User: A phenylalanine sits on a strand of this Campylobacterota phosphomannomutase, at a site that also takes in nearby helices. How does my nanobody meet it?

Target: MKSFKIKDRIFKLSDIKRFYTAVVIKSGYGDEVTEISFKWFDSEGKGRVEPIGFGIFIITKDEHKYQFLFNTREELDEQMGLIHLEINHP

Starting nanobody: QVQLVESGGGLVQAGDSLRLSCAASGRTFSYYSMGWFRQALGKEREFVAVIRWLLGSTYYTDSVKGRFTISRDNAKNTVYLQMNSLKPEDTAVYYCARLEDRYTESENPEEYVDYWGQGTQVTVSS

In silico complex, binder last:
């Protein structure tokens, strides 16, 4: 069974419904935040919005949503690399 | 910087098969969906096929279902499009693309493309 770890949490690939990355920014309403694409952030949002973080988002088949935020895109990319290694090495 | 280089295009007859390849090079965010888009002369670019990185799920435009197969080799950073039973209406420039995994089947996947290849011509004669 292929699985991987993010921080203190282990995920089995077979339990995952969705896996995606996004930039998290403030929506402009109090403490509300929203997920946007990296494409939008780099083109429309760059220099105009401050990112709260760069995230990995997982929705499991039982419909629980998990969020993991990283301070930099480099840290996010490093975590993605670790996941790649874990799922492609027995 | 990501660079996407397509190969395998050409001139073929209706009913033939053709296999496109797209090699990704350069350092970066290599853990993304990959896809193929095409643009026929005088038309807008349209979605053909995508494949997700982690889950490996595929999604095709209706006109190519059953004829085209997208696949990927993550160790080689390469995506493929196997095109069978080619028709003249498949004539187009085919573009390899890298996409964020945020798209849904109800959306135009092009909205999530962050890097495009230069394109490879496929011409299908009757």

Advisor: Every structure and outcome here is a computed view of the interface, not a laboratory measurement. With each chain numbered sequentially, that residue is target Phe19, and binder Trp53 and Leu54 in CDR2 rest against it. CDR1 lies by target Met80 and His84, while CDR3 reaches Arg18, Tyr20 and the stretch from Glu35 to Lys39. Each variant is compared with the template, the best design so far.

User: Would D101N compromise the binder's hold?

Advisor: Yes, severely, according to the prediction. Binder Asp101 in CDR3 leans on target Tyr20, and with asparagine the nanobody cannot be placed reliably. The two side chains are similar in size, so the negative charge may matter.

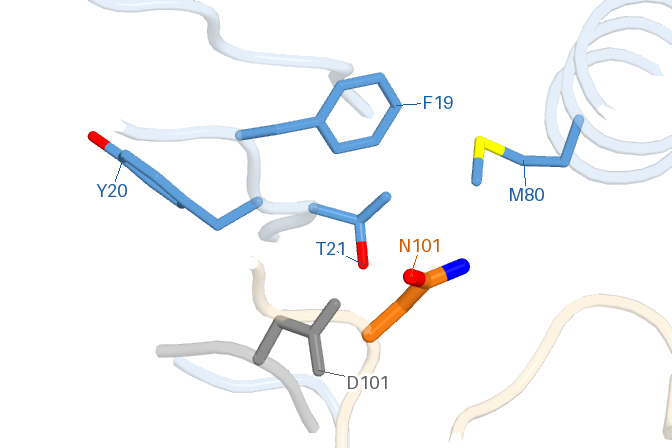
D101N near target Phe19, Tyr20 and Thr21, with the old side chain gray, the new one orange and target residues blue. Here and below, any dashes link polar atoms that lie close in one sampled model; only those that persist from model to model count as bonds in the text.

User: Say we make D101T. Gain, loss or no change?

Advisor: A predicted loss. Threonine leaves target Tyr20 and only grazes Met80. The binder shifts, and its Glu100 loses a hydrogen bond to the backbone of target Phe38. Again, a neutral residue seems a poor substitute.

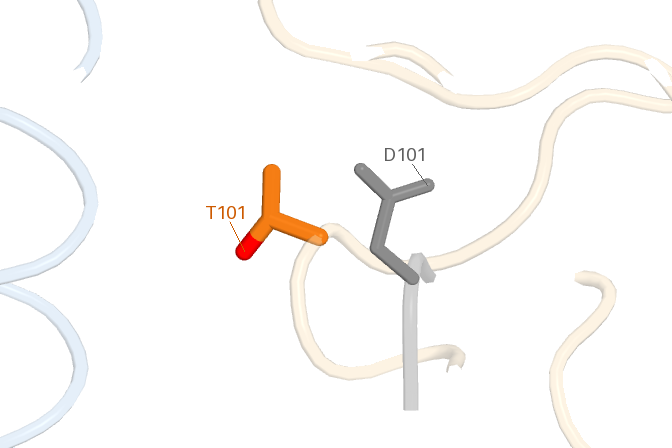
D101T, with the old binder laid onto the new pose.

User: Where does F29A with R102A stand against the template?

Advisor: Far ahead in predicted binding, and it becomes the template. Binder Arg102 lies across target Tyr20 and forms a salt bridge with Glu35. In a shifted pose, Ala102 instead sits against target Phe19, and their backbones hydrogen-bond. Binder Tyr31 also gains a hydrogen bond to target Asp77. A small side chain may let CDR3 approach the strand. Binder position 29 has no steady contact either way, but could shape CDR1, so neither edit gets sole credit.

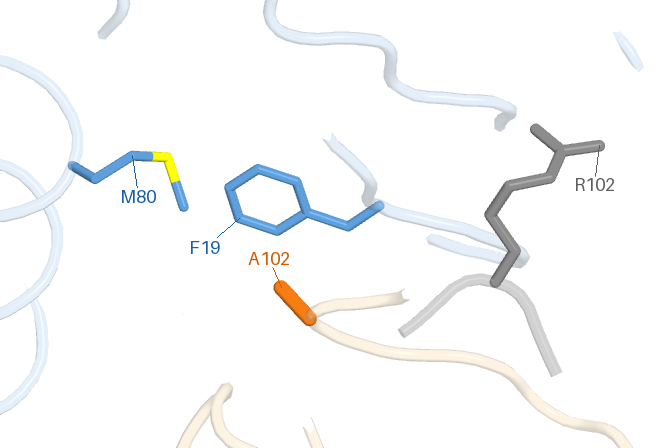
R102A near target Phe19 and Met80, with the old binder laid onto the new pose.

User: Does R27P push affinity up or down?

Advisor: Down, as modelled. Binder Arg27 in CDR1 forms a salt bridge with target Asp42 and touches Arg73, and proline keeps no steady contact. That loss, or a stiffer loop, apparently outweighs any relief from the like charges of target Lys46 and Arg73.

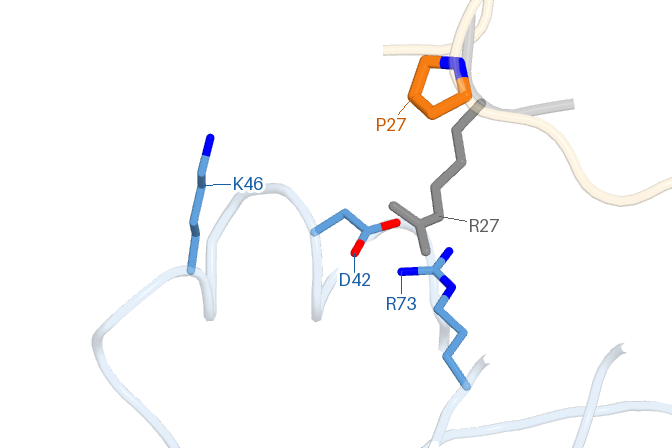
R27P near target Asp42, Lys46 and Arg73.

User: Should I prioritize T104I?

Advisor: No, predicted binding falls sharply. Binder Thr104 only brushes target Lys17 and Arg18, yet isoleucine leaves no dependable pose. Such faint contacts do not explain the drop.

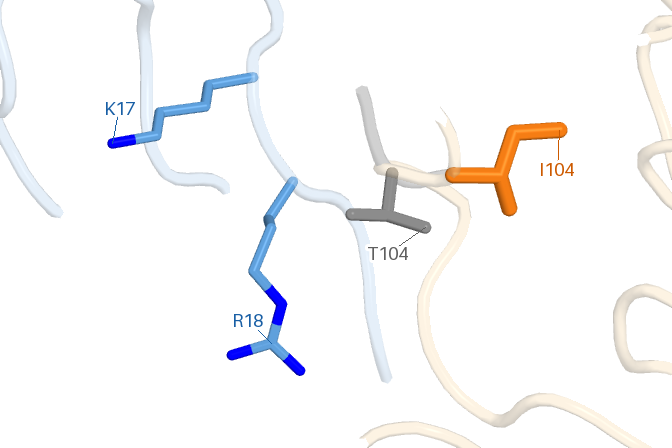
T104I near target Lys17 and Arg18, laid onto the earlier pose.

User: Does Y32R make a weaker binder?

Advisor: Yes, it is predicted to be weaker. Binder Tyr32 skims target Thr21 and Phe38, whereas arginine forms a salt bridge with Asp77. But the pose moves, and binder Tyr31 loses its hydrogen bond to that aspartate, so the new pairing may displace a more useful one.

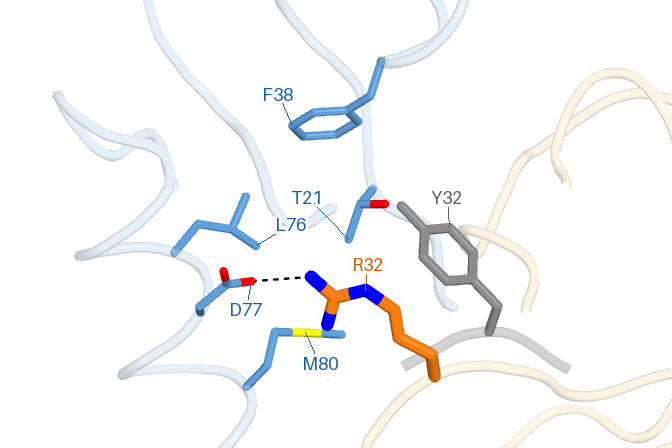
Y32R near target Thr21, Phe38 and Asp77.

User: Would Y103W with E105D loosen the hold?

Advisor: Yes, that is the prediction. Binder Tyr103 and Glu105 make backbone hydrogen bonds with target Phe19 and Lys17, respectively, and Glu105 pairs with target Lys61. These links vanish as the binder shifts, leaving Trp103 just grazing target Arg18. CDR3 seems to peel off the strand, though either edit could be responsible.

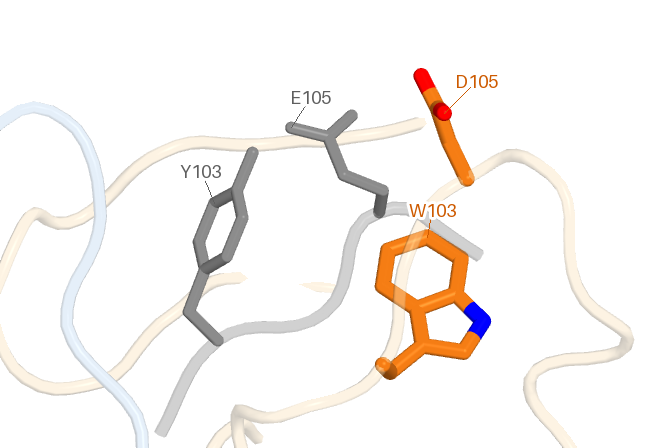
Y103W and E105D, with the old binder laid onto the new pose.

User: Suppose we introduce Y31I. Gain or loss?

Advisor: A large computed loss. Binder Tyr31 touches target Thr21 and Met80 and hydrogen-bonds to Asp77. Isoleucine meets Met80 and His84 in an altered pose, but has no polar tip. Binder Tyr32 picks up a bond to target Asp77, apparently without making up the difference.

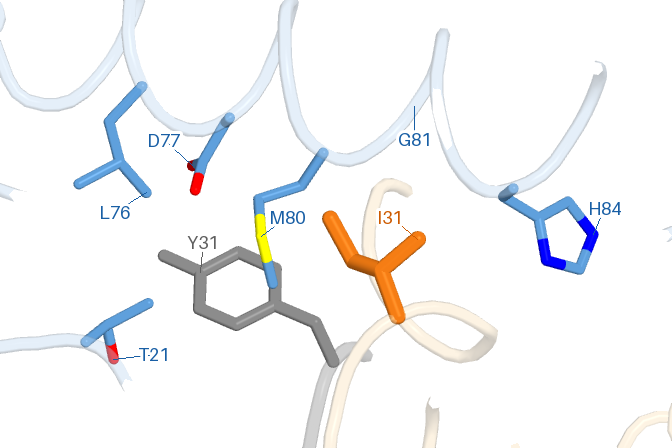
Y31I near target Thr21, Asp77, Met80 and His84.

User: How does E100G with E105G compare with the template?

Advisor: Far behind in the prediction. Binder Glu100 and Glu105 form salt bridges with target Arg18 and Lys61, respectively, and the glycine variant has no trustworthy placement. Lost charge and a floppier CDR3 are both plausible causes.

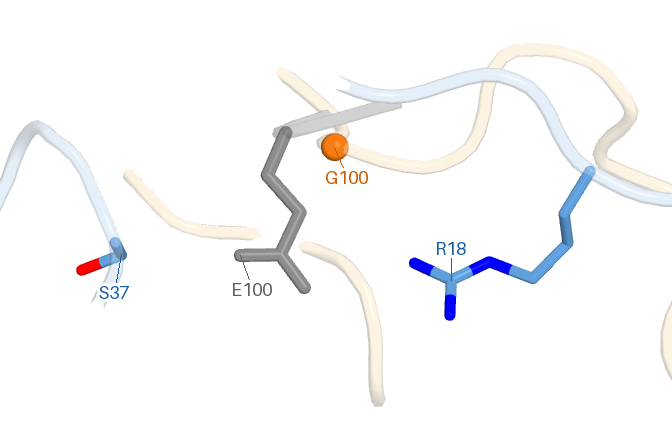
E100G near target Arg18 and Ser37, laid onto the earlier pose.

User: Which way does T104Y with Y115D move affinity?

Advisor: Steeply down, as computed. Binder position 104 stays marginal beside target Arg18, while Asp115 loses the contact Tyr115 makes with target Lys39. The pose shifts, breaking the bond from binder Tyr31 to target Asp77. Lost aromatic packing may contribute, but the edits are not separated.

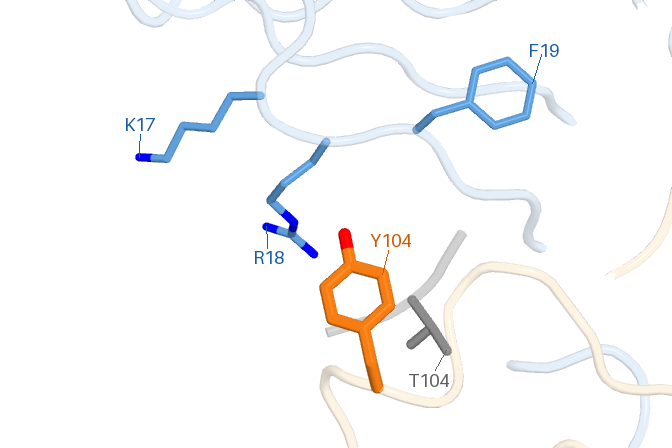
T104Y near target Lys17, Arg18 and Phe19, with the old binder laid onto the new pose.

User: Is E105D alone worth prioritizing?

Advisor: Yes, predicted binding rises, and this becomes the template. Binder Asp105 keeps the packing and backbone hydrogen bond with target Lys17 but gives up the salt bridge to Lys61, so the contacts do not explain the gain. It does suggest that the earlier pair suffered from Y103W or from the combination.

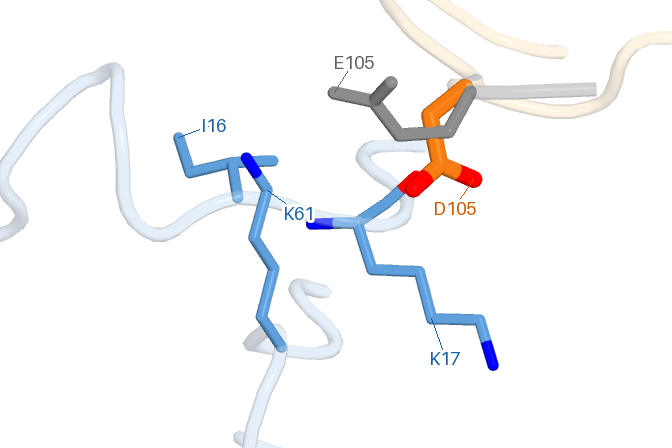
E105D near target Ile16, Lys17 and Lys61.

User: Does L55D weaken the binder?

Advisor: No, it is predicted to be stronger, and the edit joins the template. Binder Leu55 touches target Leu13 and Ile87, while aspartate keeps only Leu13. Nearby, binder Leu54 gains a backbone hydrogen bond to target Asn88 and binder Tyr103 reaches target Leu13, though some other packing is lost. The benefit may come from this rearrangement, since the new charge has no evident partner.

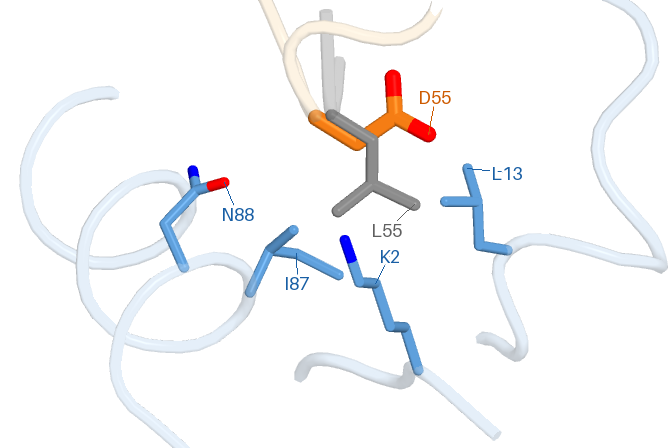
L55D near target Lys2, Leu13, Ile87 and Asn88.

User: Would Y31I with T104W compromise the hold?

Advisor: Yes, the modelled hold is much weaker. Binder Ile31 still touches target Thr21 and Met80 but loses Asp77. Binder Trp104 remains peripheral, and Tyr112 leaves target Arg18. This echoes Y31I alone, although the tryptophan may add to the cost.

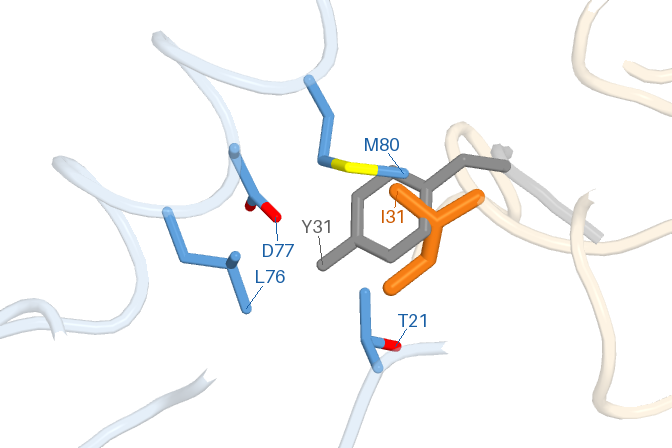
Y31I near target Thr21, Asp77 and Met80.

User: Say we combine L54R and Y112W. Gain or loss?

Advisor: A heavy predicted loss. Binder Leu54 nestles against target Phe19 and Ile87, and binder Tyr112 against target Arg18. With both replaced, the pose is uncertain. A charge probably suits that hydrophobic patch poorly, but the larger ring at 112 could also interfere.

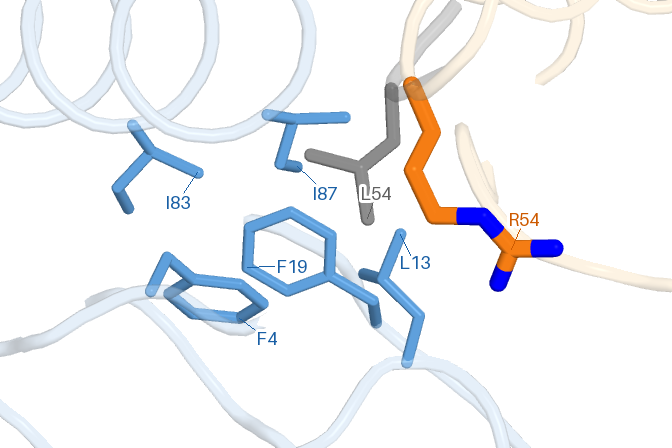
L54R near target Phe4, Leu13, Phe19 and Ile87.

User: Where does D101W with Y103W stand?

Advisor: Behind the template, by prediction. Binder Trp103 preserves tyrosine's contacts with target Leu13, Ile16 and Phe19. Binder Trp101, however, loses the aspartate's salt bridge to target Arg18 and scarcely reaches Tyr20, and binder Glu100 loses its bridge too. That points toward position 101 without proving it.

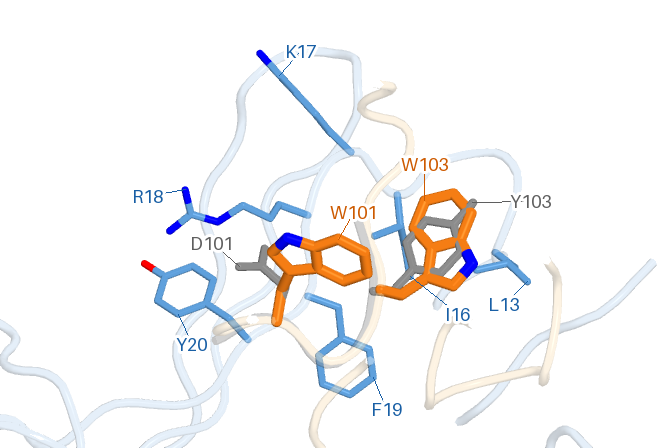
D101W and Y103W near target Leu13, Ile16, Arg18, Phe19 and Tyr20.

User: Does Y112H send affinity up or down?

Advisor: Neither, it seems from the prediction, so the template stays. Binder His112 lies against target Arg18 as tyrosine does, suggesting that a smaller ring can serve.

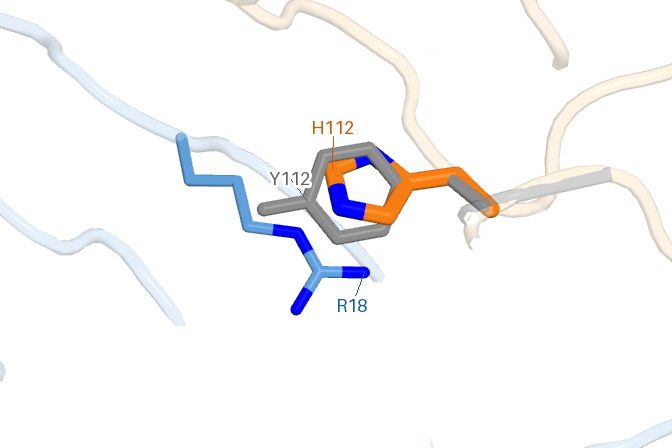
Y112H beside target Arg18.

User: Should Y31R be a priority?

Advisor: Not particularly: expected binding is about the same, and the template keeps tyrosine. Binder Arg31 retains contact with target Thr21 and Met80, hydrogen-bonds to Thr21 and forms a salt bridge with Asp77, though it nears the like charge of Arg73. Unlike isoleucine, it offers both packing and a polar link to the aspartate, which may be why it is tolerated.

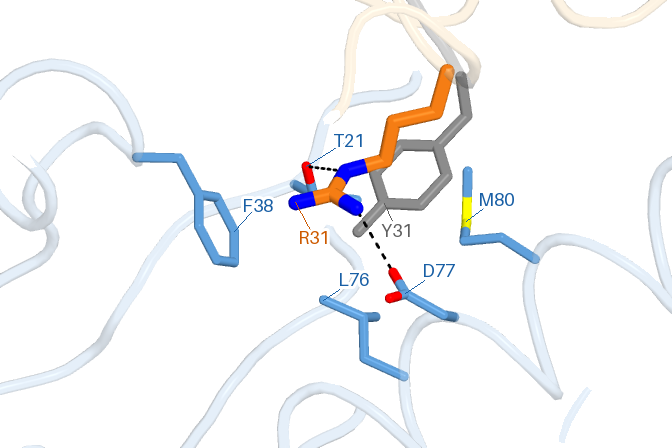
Y31R near target Thr21, Phe38, Asp77 and Met80.

User: Is the binder weaker with Y103Q and Y112G?

Advisor: Yes, weaker as modelled. Binder Gln103 keeps the packing on target Leu13 and Ile16 and the backbone bond with Phe19, while binder Gly112 loses target Arg18. The missing ring at 112 is the likelier cause, though it is not tested alone.

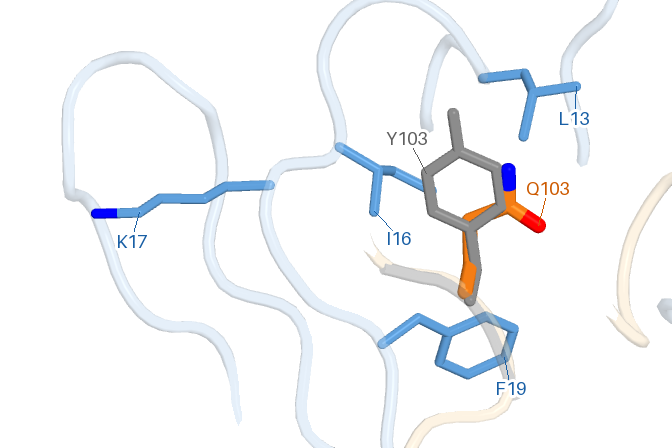
Y103Q near target Leu13, Ile16, Lys17 and Phe19.

User: Which design comes out best overall?

Advisor: The one carrying F29A, L55D, R102A and E105D. Its predicted binding is far better than that of the starting nanobody, and its interface is modelled with confidence.

Final design: QVQLVESGGGLVQAGDSLRLSCAASGRTASYYSMGWFRQALGKEREFVAVIRWLDGSTYYTDSVKGRFTISRDNAKNTVYLQMNSLKPEDTAVYYCARLEDAYTDSENPEEYVDYWGQGTQVTVSS

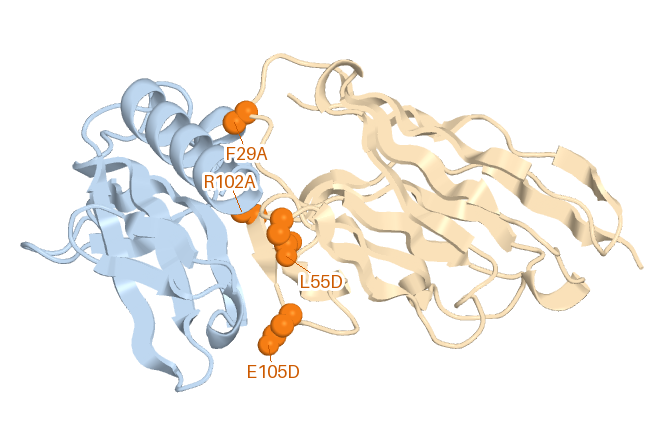
The final complex, with the target pale blue, the binder pale orange and side chains that differ from the start as orange spheres.

User: What does this target want from a binder?

Advisor: The predictions favor a CDR3 that pairs its backbone with target Lys17 and Phe19, through binder Ala102, Tyr103 and Asp105. A small residue appears to suit 102, and aspartate does better than glutamate at 105. Target Arg18 is best met by acids at binder positions 100 and 101 and a ring such as tyrosine or histidine at 112, while binder Tyr115 covers target Lys39.

On the helical side, they favor tyrosine or arginine at binder position 31, long enough to touch target Met80 and polar enough to bond with Asp77. Binder Trp53 and Leu54 supply hydrophobic packing, while 55 does better as aspartate than as leucine.

They argue against neutralizing binder Asp101, and against proline at 27, arginine at 32 or isoleucine at 31 or 104. Paired edits also cast doubt on arginine at 54, aspartate at 115 and glycine in place of the CDR3 side chains that meet the target.